# A helical minibinder against a Gordonia MSCRAMM family protein

The binder covers a stretch of β-strands and adjoining loops on a MSCRAMM family protein from Gordonia. The strands present mostly small side chains, such as threonine, alanine and valine, while the loops carry a phenylalanine and several acidic residues. Every structure and binding effect described here is a computational prediction, not a measurement.

Target sequence: MGTVIVRAVDLQTNTPMSGVGVTLAADDIVKTVNTPASAEMPAGVVSATITAIPDGYDFDRSWIDPSSANLPAGGSALLVVSLAREGQVGAVSITKRDAVTGALLPGARYRVTASHSDQSVILSTSPSGTGSVQLAPGGYTIQEVGAPAGYLLDSTVRFVDVYPSQTRYLELYDSPIEQPVIVRDPHGRVPLTSIPTGRTH

Starting binder, 78 residues: MNKWEKIYMALVTAFLLYRNNLEVQKIILEIWEKELQEFEQIKAEEAGLTEKEYKKLKRQYRHNYRLFKRQYEAAAAQ

Modelled complex:
Amino acid sequence: MGTVIVRAVDLQTNTPMSGVGVTLAADDIVKTVNTPASAEMPAGVVSATITAIPDGYDFDRSWIDPSSANLPAGGSALLVVSLAREGQVGAVSITKRDAVTGALLPGARYRVTASHSDQSVILSTSPSGTGSVQLAPGGYTIQEVGAPAGYLLDSTVRFVDVYPSQTRYLELYDSPIEQPVIVRDPHGRVPLTSIPTGRTH
Amino acid sequence: MNKWEKIYMALVTAFLLYRNNLEVQKIILEIWEKELQEFEQIKAEEAGLTEKEYKKLKRQYRHNYRLFKRQYEAAAAQ
């Protein structure tokens, strides 16, 4: 036997929350407690499931950590529920740049996928090279699914946590597809035939 | 406690009590699916709940059904 300690916090304020229902299971013992609580459970693997939350919180965006714990005999384990308020949003903002020049790139398309539900939205960079999307708090994956014209797709999966009332800023880069050396901007140096302005790196 | 809340908690408890018996867990999920479908088709007043309570319970009921179904499917695939 050991002691399972169950606590809950408001994710935005990090203050303790009462009245969160959590069901604990170990061996053939199942107990439901309401935070703040302690329960004696069989030693070994203890699982925990949120079964009720207070009014004003979003059940789909609340979680318990850990949801499974090894409980030592004569010891204790702490489980913490993080509660997200209904209607709270944060944001992800992406700035897209050329990996060689640093130039801002419109037309990059990203799939932003919620880790808990696999629901996704598309974020696209505008002519300013930026795009943003408001998201409910929680964990997300971000993956480029459309590269700007003339650029290589970088399908790297990235993970971000979105917090209430905060924007997560990402600066991301694509490499150009085989750049021709014969094209120069007005500041630079040109090939002999294309005229007047070459640019050294 | 409302009878639908009692049914919800009974299904959670039963699923967890039988976590070492996949055949029983499958039956519990089938019952859960049918109870959830019935609950979703009635009005809040018919369930003896306010609209707020009905929406909240429905969300909890559906969420934990999906969670436990995924856990069952992962265990059954081993």
């Amino acid at each position: 036997m050991g002691t399972v300690i169950v606590r809950a916090v408001d994710l935005q304020t990090n203050t303790p929350m009462s009245g969160v229902g959590v069901t604990l299971a170990a061996d053939d013992i199942v107990k439901t407690v309401n935070t703040p609580a302690s329960a004696e459970m069989p030693a070994g693997v203890v699982s925990a499931t949120i079964t009720a939350i207070p009014d004003g919180y979003d059940f789909d965006r609340s979680w318990i950590d850990p949801s499974s714990a090894n409980l030592p005999a004569g010891g204790s384990a702490l489980l913490v529920v993080s509660l997200a308020r209904e209607g709270q949003v944060g944001a992800v903002s992406i700035t897209k740049r050329d990996a060689v020049t640093g130039a801002l790139l419109p037309g990059a398309r990203y799939r932003v996928t919620a880790s808990h539900s696999d629901q996704s939205v598309i974020l696209s960079t505008s002519p300013s090279g930026t795009g943003s999307v408001q998201l409910a708090p929680g964990g997300y994956t971000i993956q480029e699914v459309g590269a700007p014209a003339g650029y290589l797709l970088d399908s790297t999966v990235r993970f971000v946590d979105v917090y209430p009332s905060q924007t997560r800023y990402l600066e991301l880069y694509d490499s150009p597809i085989e750049q021709p050396v014969i094209v120069r901007d007005p500041h630079g140096r040109v090939p002999l035939t294309s005229i007047p302005t070459g640019r050294t790196h | 406690m409302n009878k639908w809340e009692k049914i919800y908690m009974a299904l959670v408890t039963a699923f967890l009590l039988y976590r070492n018996n996949l055949e029983v867990q499958k039956i519990i999920l089938e019952i859960w699916e049918k109870e959830l479908q019935e609950f979703e088709q009635i009005k809040a007043e018919e369930a003896g709940l306010t609209e707020k309570e009905y929406k909240k319970l429905k969300r909890q009921y559906r969420h934990n059904y999906r969670l436990f179904k995924r856990q069952y499917e992962a265990a059954a695939a081993q």

Binder helix 1 lies across target Thr23, Ala25, Val30, Thr32 and Thr51, and the loop after it reaches target Asp27. Helix 3 covers the target from Thr49 to Asp60 and extends to Glu86, while helix 2 makes no lasting contact. Each design is built on, and compared with, the reference: the best binder so far, initially the starting sequence.

## 1. p.Leu17Tyr

The replacement p.Leu17Tyr, in helix 1, is predicted to be helpful. Leucine rests against target Asp28 and Val30, and tyrosine keeps the same partners. Its ring may cover the valine more fully while its hydroxyl suits the polar surroundings of the aspartate, although no new hydrogen bond appears. This design becomes the reference.

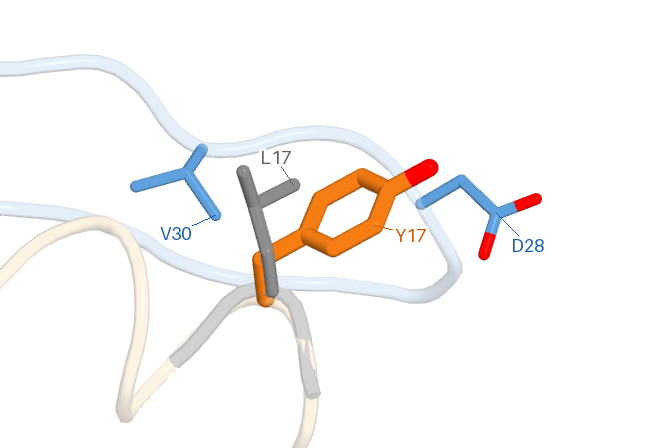
Binder p.Leu17Tyr beside target Asp28 and Val30, with the old side chain in gray, the new one in orange and target residues in blue. The close-ups each come from a single predicted structure, whose polar contacts are dashed; the text goes by what most predictions agree on, which may be fewer bonds.

## 2. p.Arg19Tyr

With p.Arg19Tyr, in the loop after helix 1, the design ranks far worse. In the reference, Arg19 forms a salt bridge with target Asp27; with tyrosine, the binder cannot be placed reliably on the target. Exchanging a flexible cation for a rigid, neutral ring probably suits this acidic loop poorly. Arg19 stays.

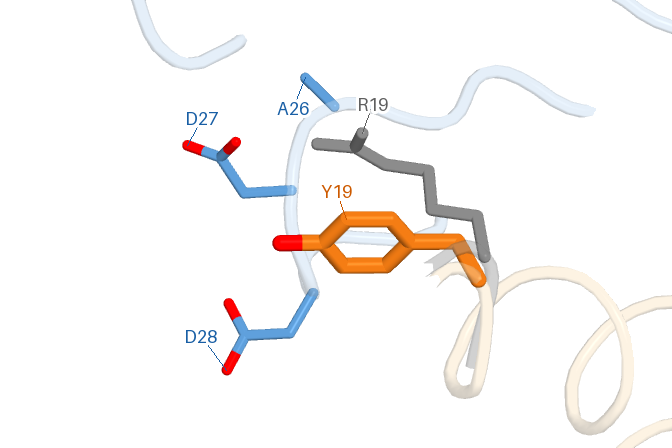
Binder p.Arg19Tyr with target Ala26, Asp27 and Asp28.

## 3. p.Met9Phe

The design carrying p.Met9Phe in helix 1 scores below the reference. Methionine lies against target Thr32 and Thr51, whereas phenylalanine only grazes Thr51. A flexible chain seems to follow these threonines better than a flat ring does. Binder Arg19 gains a hydrogen bond to the backbone of target Ala26, apparently too little to compensate, and Met9 is kept.

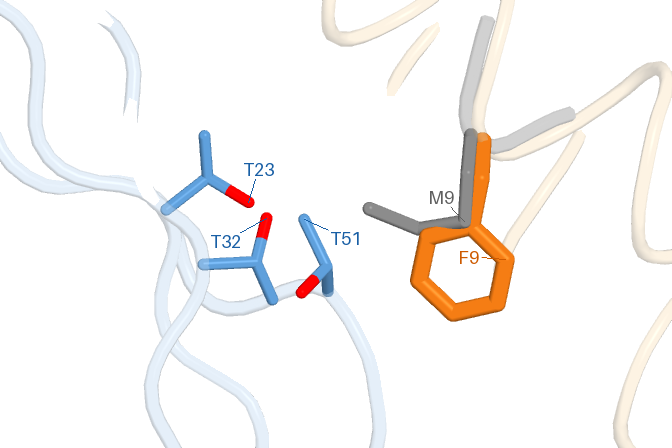
Binder p.Met9Phe among target Thr23, Thr32 and Thr51.

## 4. p.Tyr17Lys

After p.Tyr17Lys, the binder is predicted to bind more weakly. Tyrosine covers target Asp28 and Val30, but lysine just brushes the valine and forms no salt bridge with the aspartate. This helix 1 position appears to reward packing surface more than a complementary charge, which also fits tyrosine's advantage over leucine. Tyr17 remains.

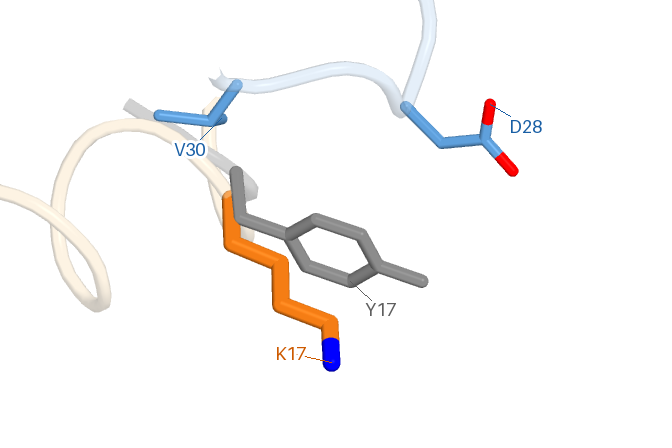
Binder p.Tyr17Lys next to target Asp28 and Val30.

## 5. p.Arg19Lys

The loop replacement p.Arg19Lys is predicted to destabilize the complex. Lysine still touches target Asp27, but the salt bridge is gone. The penalty is smaller than with tyrosine, suggesting that a flexible cation is a partial substitute and that arginine's reach and broad guanidinium group supply the rest. The reference is unchanged.

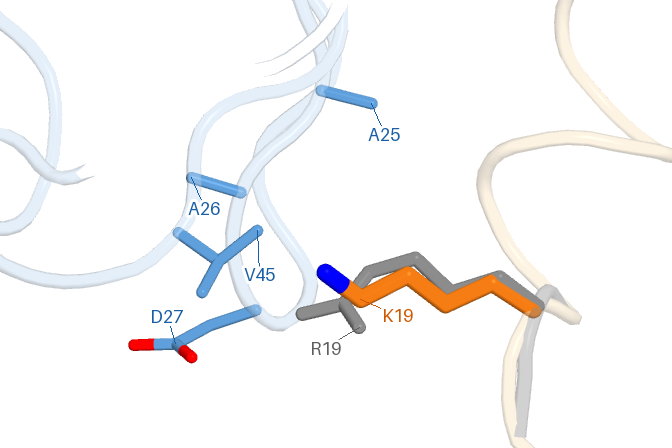
Binder p.Arg19Lys with target Ala25, Ala26, Asp27 and Val45.

## 6. p.His63Met

In helix 3, p.His63Met scores far below the reference. Histidine sits against target Phe59 and hydrogen-bonds to target Asp60, so one side chain serves both an aromatic and an acidic neighbor. The methionine design has no dependable docking arrangement. Methionine offers neither a ring nor a side-chain hydrogen-bond donor, and either loss could matter. His63 is retained.

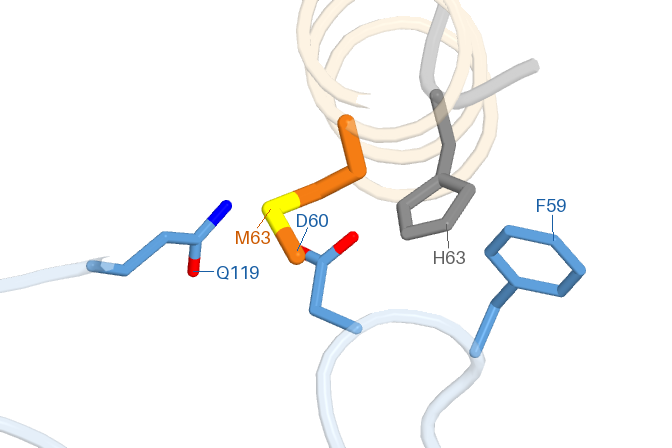
Binder p.His63Met near target Phe59, Asp60 and Gln119.

## 7. p.Thr13Asp/p.Lys56Arg/p.Arg59Lys

The combination p.Thr13Asp/p.Lys56Arg/p.Arg59Lys is predicted to be very harmful. In the reference, Thr13 of helix 1 touches target Val30. On helix 3, Lys56 hydrogen-bonds to the backbone of target Ile53 and pairs with Asp55, while binder Arg59 forms salt bridges with target Asp58, Asp60 and Glu86.

The new design's placement is too uncertain to assign contacts. Aspartate may be unwelcome beside a nonpolar valine, and swapping the basic residues preserves charge but alters reach and geometry. No single replacement can be blamed, and none is carried forward.

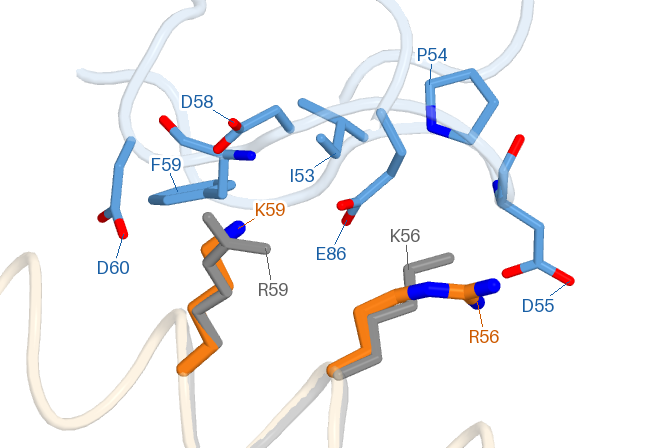
Binder p.Lys56Arg/p.Arg59Lys laid onto the reference pose, with target Ile53, Pro54, Asp55, Asp58, Phe59, Asp60 and Glu86.

## 8. p.Tyr8Glu

The design with p.Tyr8Glu, in helix 1, ranks much worse. Tyrosine leans on target Thr51 and hydrogen-bonds to its backbone; with glutamate, no trustworthy binding mode emerges. A likely reason is that a carboxylate supplies neither the ring's surface nor the hydroxyl's ability to donate a hydrogen bond. Tyr8 stays.

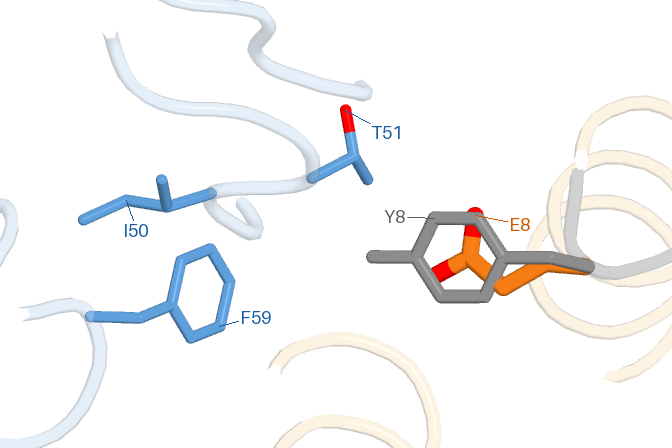
Binder p.Tyr8Glu laid onto the reference pose, beside target Ile50, Thr51 and Phe59.

## 9. p.Gln60Met

With p.Gln60Met in helix 3, the binder is predicted to bind more tightly. Glutamine hydrogen-bonds to the backbone of target Thr51 and Ile53 and contacts Ala52 and Phe59. Methionine gives up the hydrogen bonds but keeps the nonpolar partners. Elsewhere, target Ala25 loses contact with binder Leu16 and gains it with binder Arg19.

Burying an amide means stripping water from it, and glutamine's hydrogen bonds may scarcely repay that cost. A hydrophobic chain plausibly fits better between alanine and phenylalanine. Met60 joins Tyr17 in the new reference.

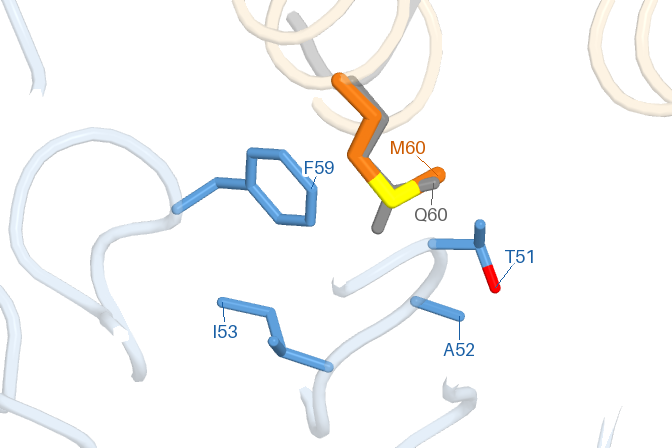
Binder p.Gln60Met with target Thr51, Ala52, Ile53 and Phe59.

## 10. p.Lys6Gln/p.Glu38Ala/p.Gln71Lys

Together, p.Lys6Gln/p.Glu38Ala/p.Gln71Lys score below the reference. The positions lie in helices 1, 2 and 3, respectively, and none holds a consistent contact with the target before or after. The contacts do not explain the result, and the set is dropped.

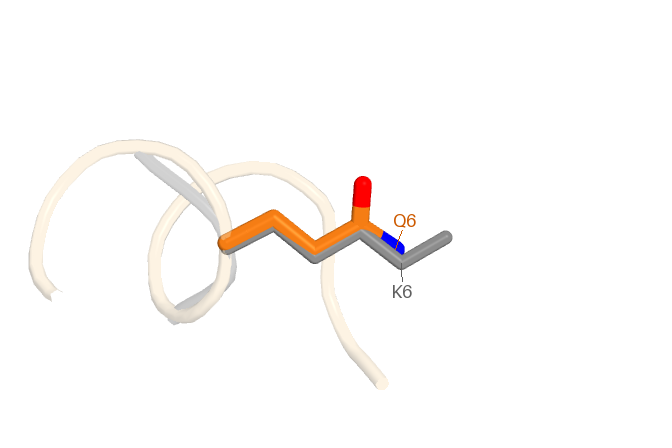
Binder p.Lys6Gln, with no target residue close enough to draw.

## 11. p.Gln25Ser/p.Glu30Lys/p.Lys55Glu

The set p.Gln25Ser/p.Glu30Lys/p.Lys55Glu is predicted to stabilize the complex. Positions 25 and 30 are in helix 2 and position 55 is in helix 3, and neither the old nor the new side chains engage the target steadily. Binder Leu16 regains target Ala25, while binder Arg19 loses its packing against target Ala26 and Asp27.

These shifts give no clear explanation, though an indirect effect on the binder's fold or charge distribution is possible. The replacements enter the reference together, with no individual credit.

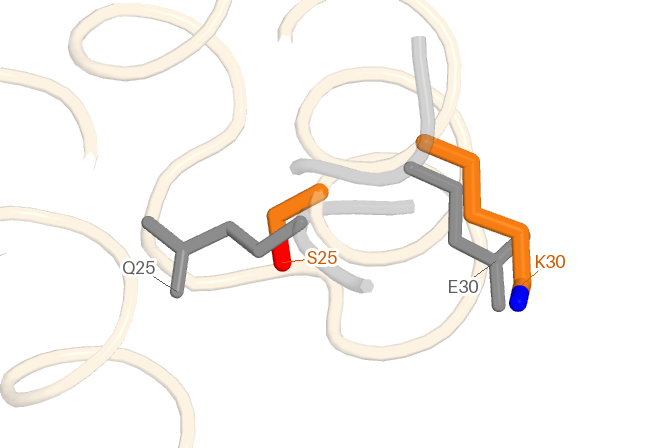
Binder p.Gln25Ser/p.Glu30Lys, with no target residue near enough to show.

## 12. p.Glu38Ala

On its own, p.Glu38Ala is predicted to be harmless, ranking about level with the reference. Neither side chain at this helix 2 position has a lasting target contact, and alanine is well suited to helices. It therefore seems an unlikely sole cause of the loss in design 10. The reference keeps Glu38.

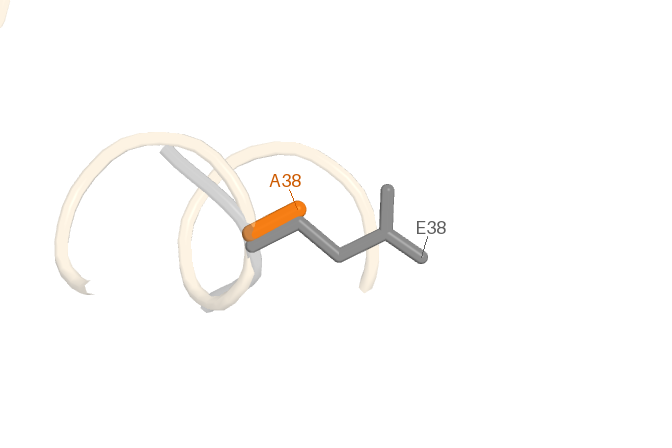
Binder p.Glu38Ala, with no target residue within drawing range.

## 13. p.Asn21Asp/p.Glu38Ala/p.Gln41Asn

The design with p.Asn21Asp/p.Glu38Ala/p.Gln41Asn ranks far worse. Asn21 lies in the loop after helix 1 and the other positions in helix 2. None contacts the target consistently in either design, so the contacts offer no explanation. Since p.Glu38Ala alone is neutral, suspicion falls on the other replacements or on the combination. The reference stands.

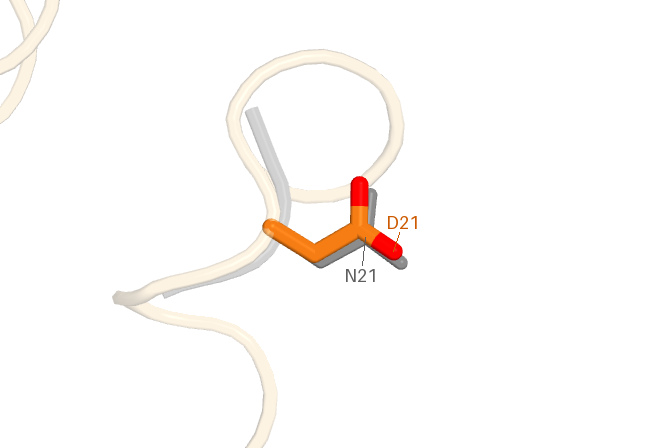
Binder p.Asn21Asp, with no target residue close enough to appear.

## 14. p.Tyr8Thr/p.Leu16Trp/p.Phe68Arg

Combining p.Tyr8Thr/p.Leu16Trp/p.Phe68Arg is predicted to destabilize the complex greatly. In helix 1 of the reference, Tyr8 engages target Thr51, and Leu16 nestles among target Thr23, Ala25 and Val30. Phe68 of helix 3 rests on target Thr49.

The altered binder finds no convincing position on the target. Threonine may be too short to stand in for tyrosine, tryptophan too bulky for leucine's place, and arginine too polar for phenylalanine's. These possibilities cannot be separated, and the whole set is discarded.

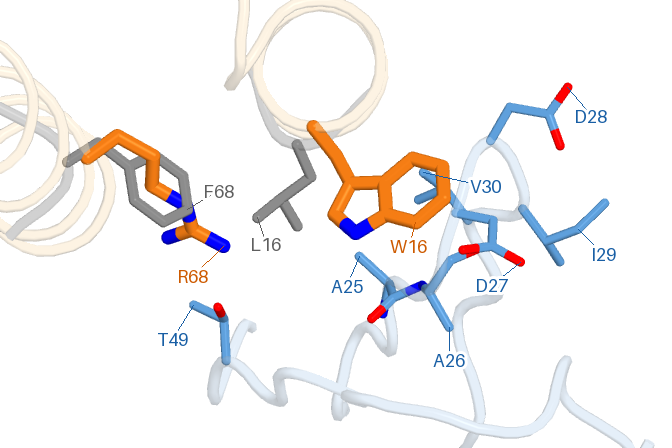
Binder p.Leu16Trp/p.Phe68Arg laid onto the reference pose, with target Ala25 through Val30 and Thr49.

## 15. p.Gln71Lys

The single replacement p.Gln71Lys scores about the same as the reference and is not adopted. Neither residue at this helix 3 position keeps contact with the target. With p.Glu38Ala also neutral, p.Lys6Gln becomes the leading suspect in design 10. That remains an inference, because the reference has since changed and the replacements may interact.

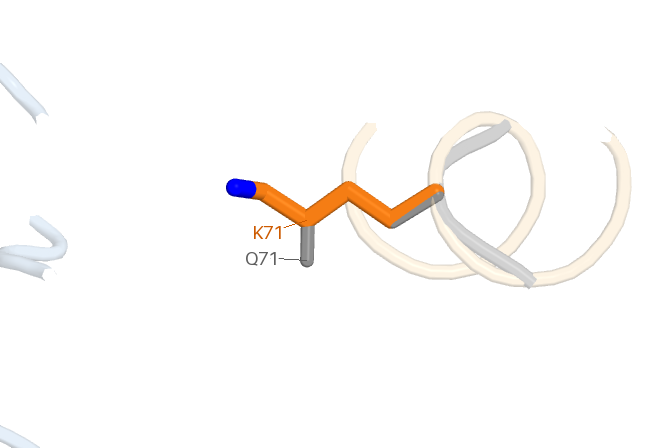
Binder p.Gln71Lys, with no target residue near enough to draw.

## 16. p.Asn21Asp

By itself, p.Asn21Asp is predicted to be very harmful, enough to account for the result of design 13. Neither residue maintains a target contact, so the cause is uncertain. The new negative charge may disturb the binder loop that presents Arg19, or be repelled at a distance by target Asp27 and Asp28. Asn21 is kept.

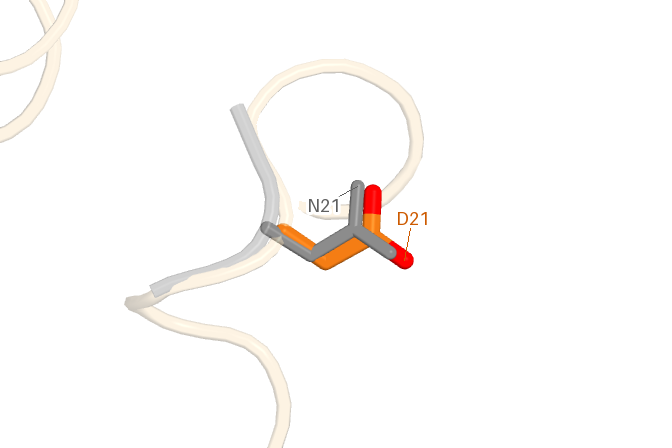
Binder p.Asn21Asp alone, with no target residue close enough to show.

## The final design

The best binder overall is design 11, which carries p.Leu17Tyr/p.Gln25Ser/p.Glu30Lys/p.Lys55Glu/p.Gln60Met. It ranks far better than the start, and its interface is predicted with confidence.

Final sequence: MNKWEKIYMALVTAFLYYRNNLEVSKIILKIWEKELQEFEQIKAEEAGLTEKEYEKLKRMYRHNYRLFKRQYEAAAAQ

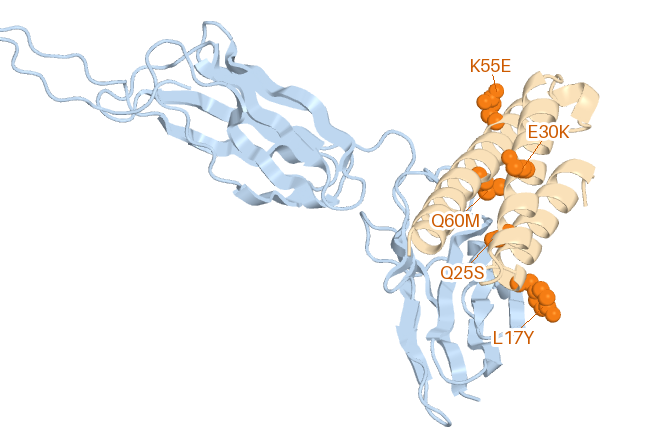
The whole final complex, with the target in pale blue, the binder in pale orange and side chains that differ from the start as orange spheres.

## What this target wants from a binder

Over the target's strands, the predictions favor aromatic and hydrophobic side chains of suitable shape. Binder Tyr8 meets target Thr51, flexible Met9 spans target Thr32 and Thr51, and Tyr17 covers target Val30 and the neighboring loop's Asp28. At binder position 60, methionine against target Ala52 and Phe59 is preferred to a hydrogen-bonding glutamine. Binder Val12, Thr13, Leu16 and Phe68 complete the packing, though none is tested alone.

At the acidic loops, the predictions favor cations and hydrogen-bond donors, notably binder Arg19 at target Asp27 and binder His63 at target Phe59 and Asp60. The final model also pairs binder Lys56 with target Asp55, binder Arg59 with target Asp58, Asp60 and Glu86, and binder Arg66 with target Asp60. Binder Asn64 hydrogen-bonds to the backbone of target Ile50. The separate contributions of these further contacts are unknown.

In the binder, the predictions argue against glutamate at 8, phenylalanine at 9, lysine at 17, tyrosine or lysine at 19, and methionine at 63. Away from the interface, alanine at 38 and lysine at 71 are each tolerated, but asparagine is strongly favored over aspartate at 21, even without a lasting target contact.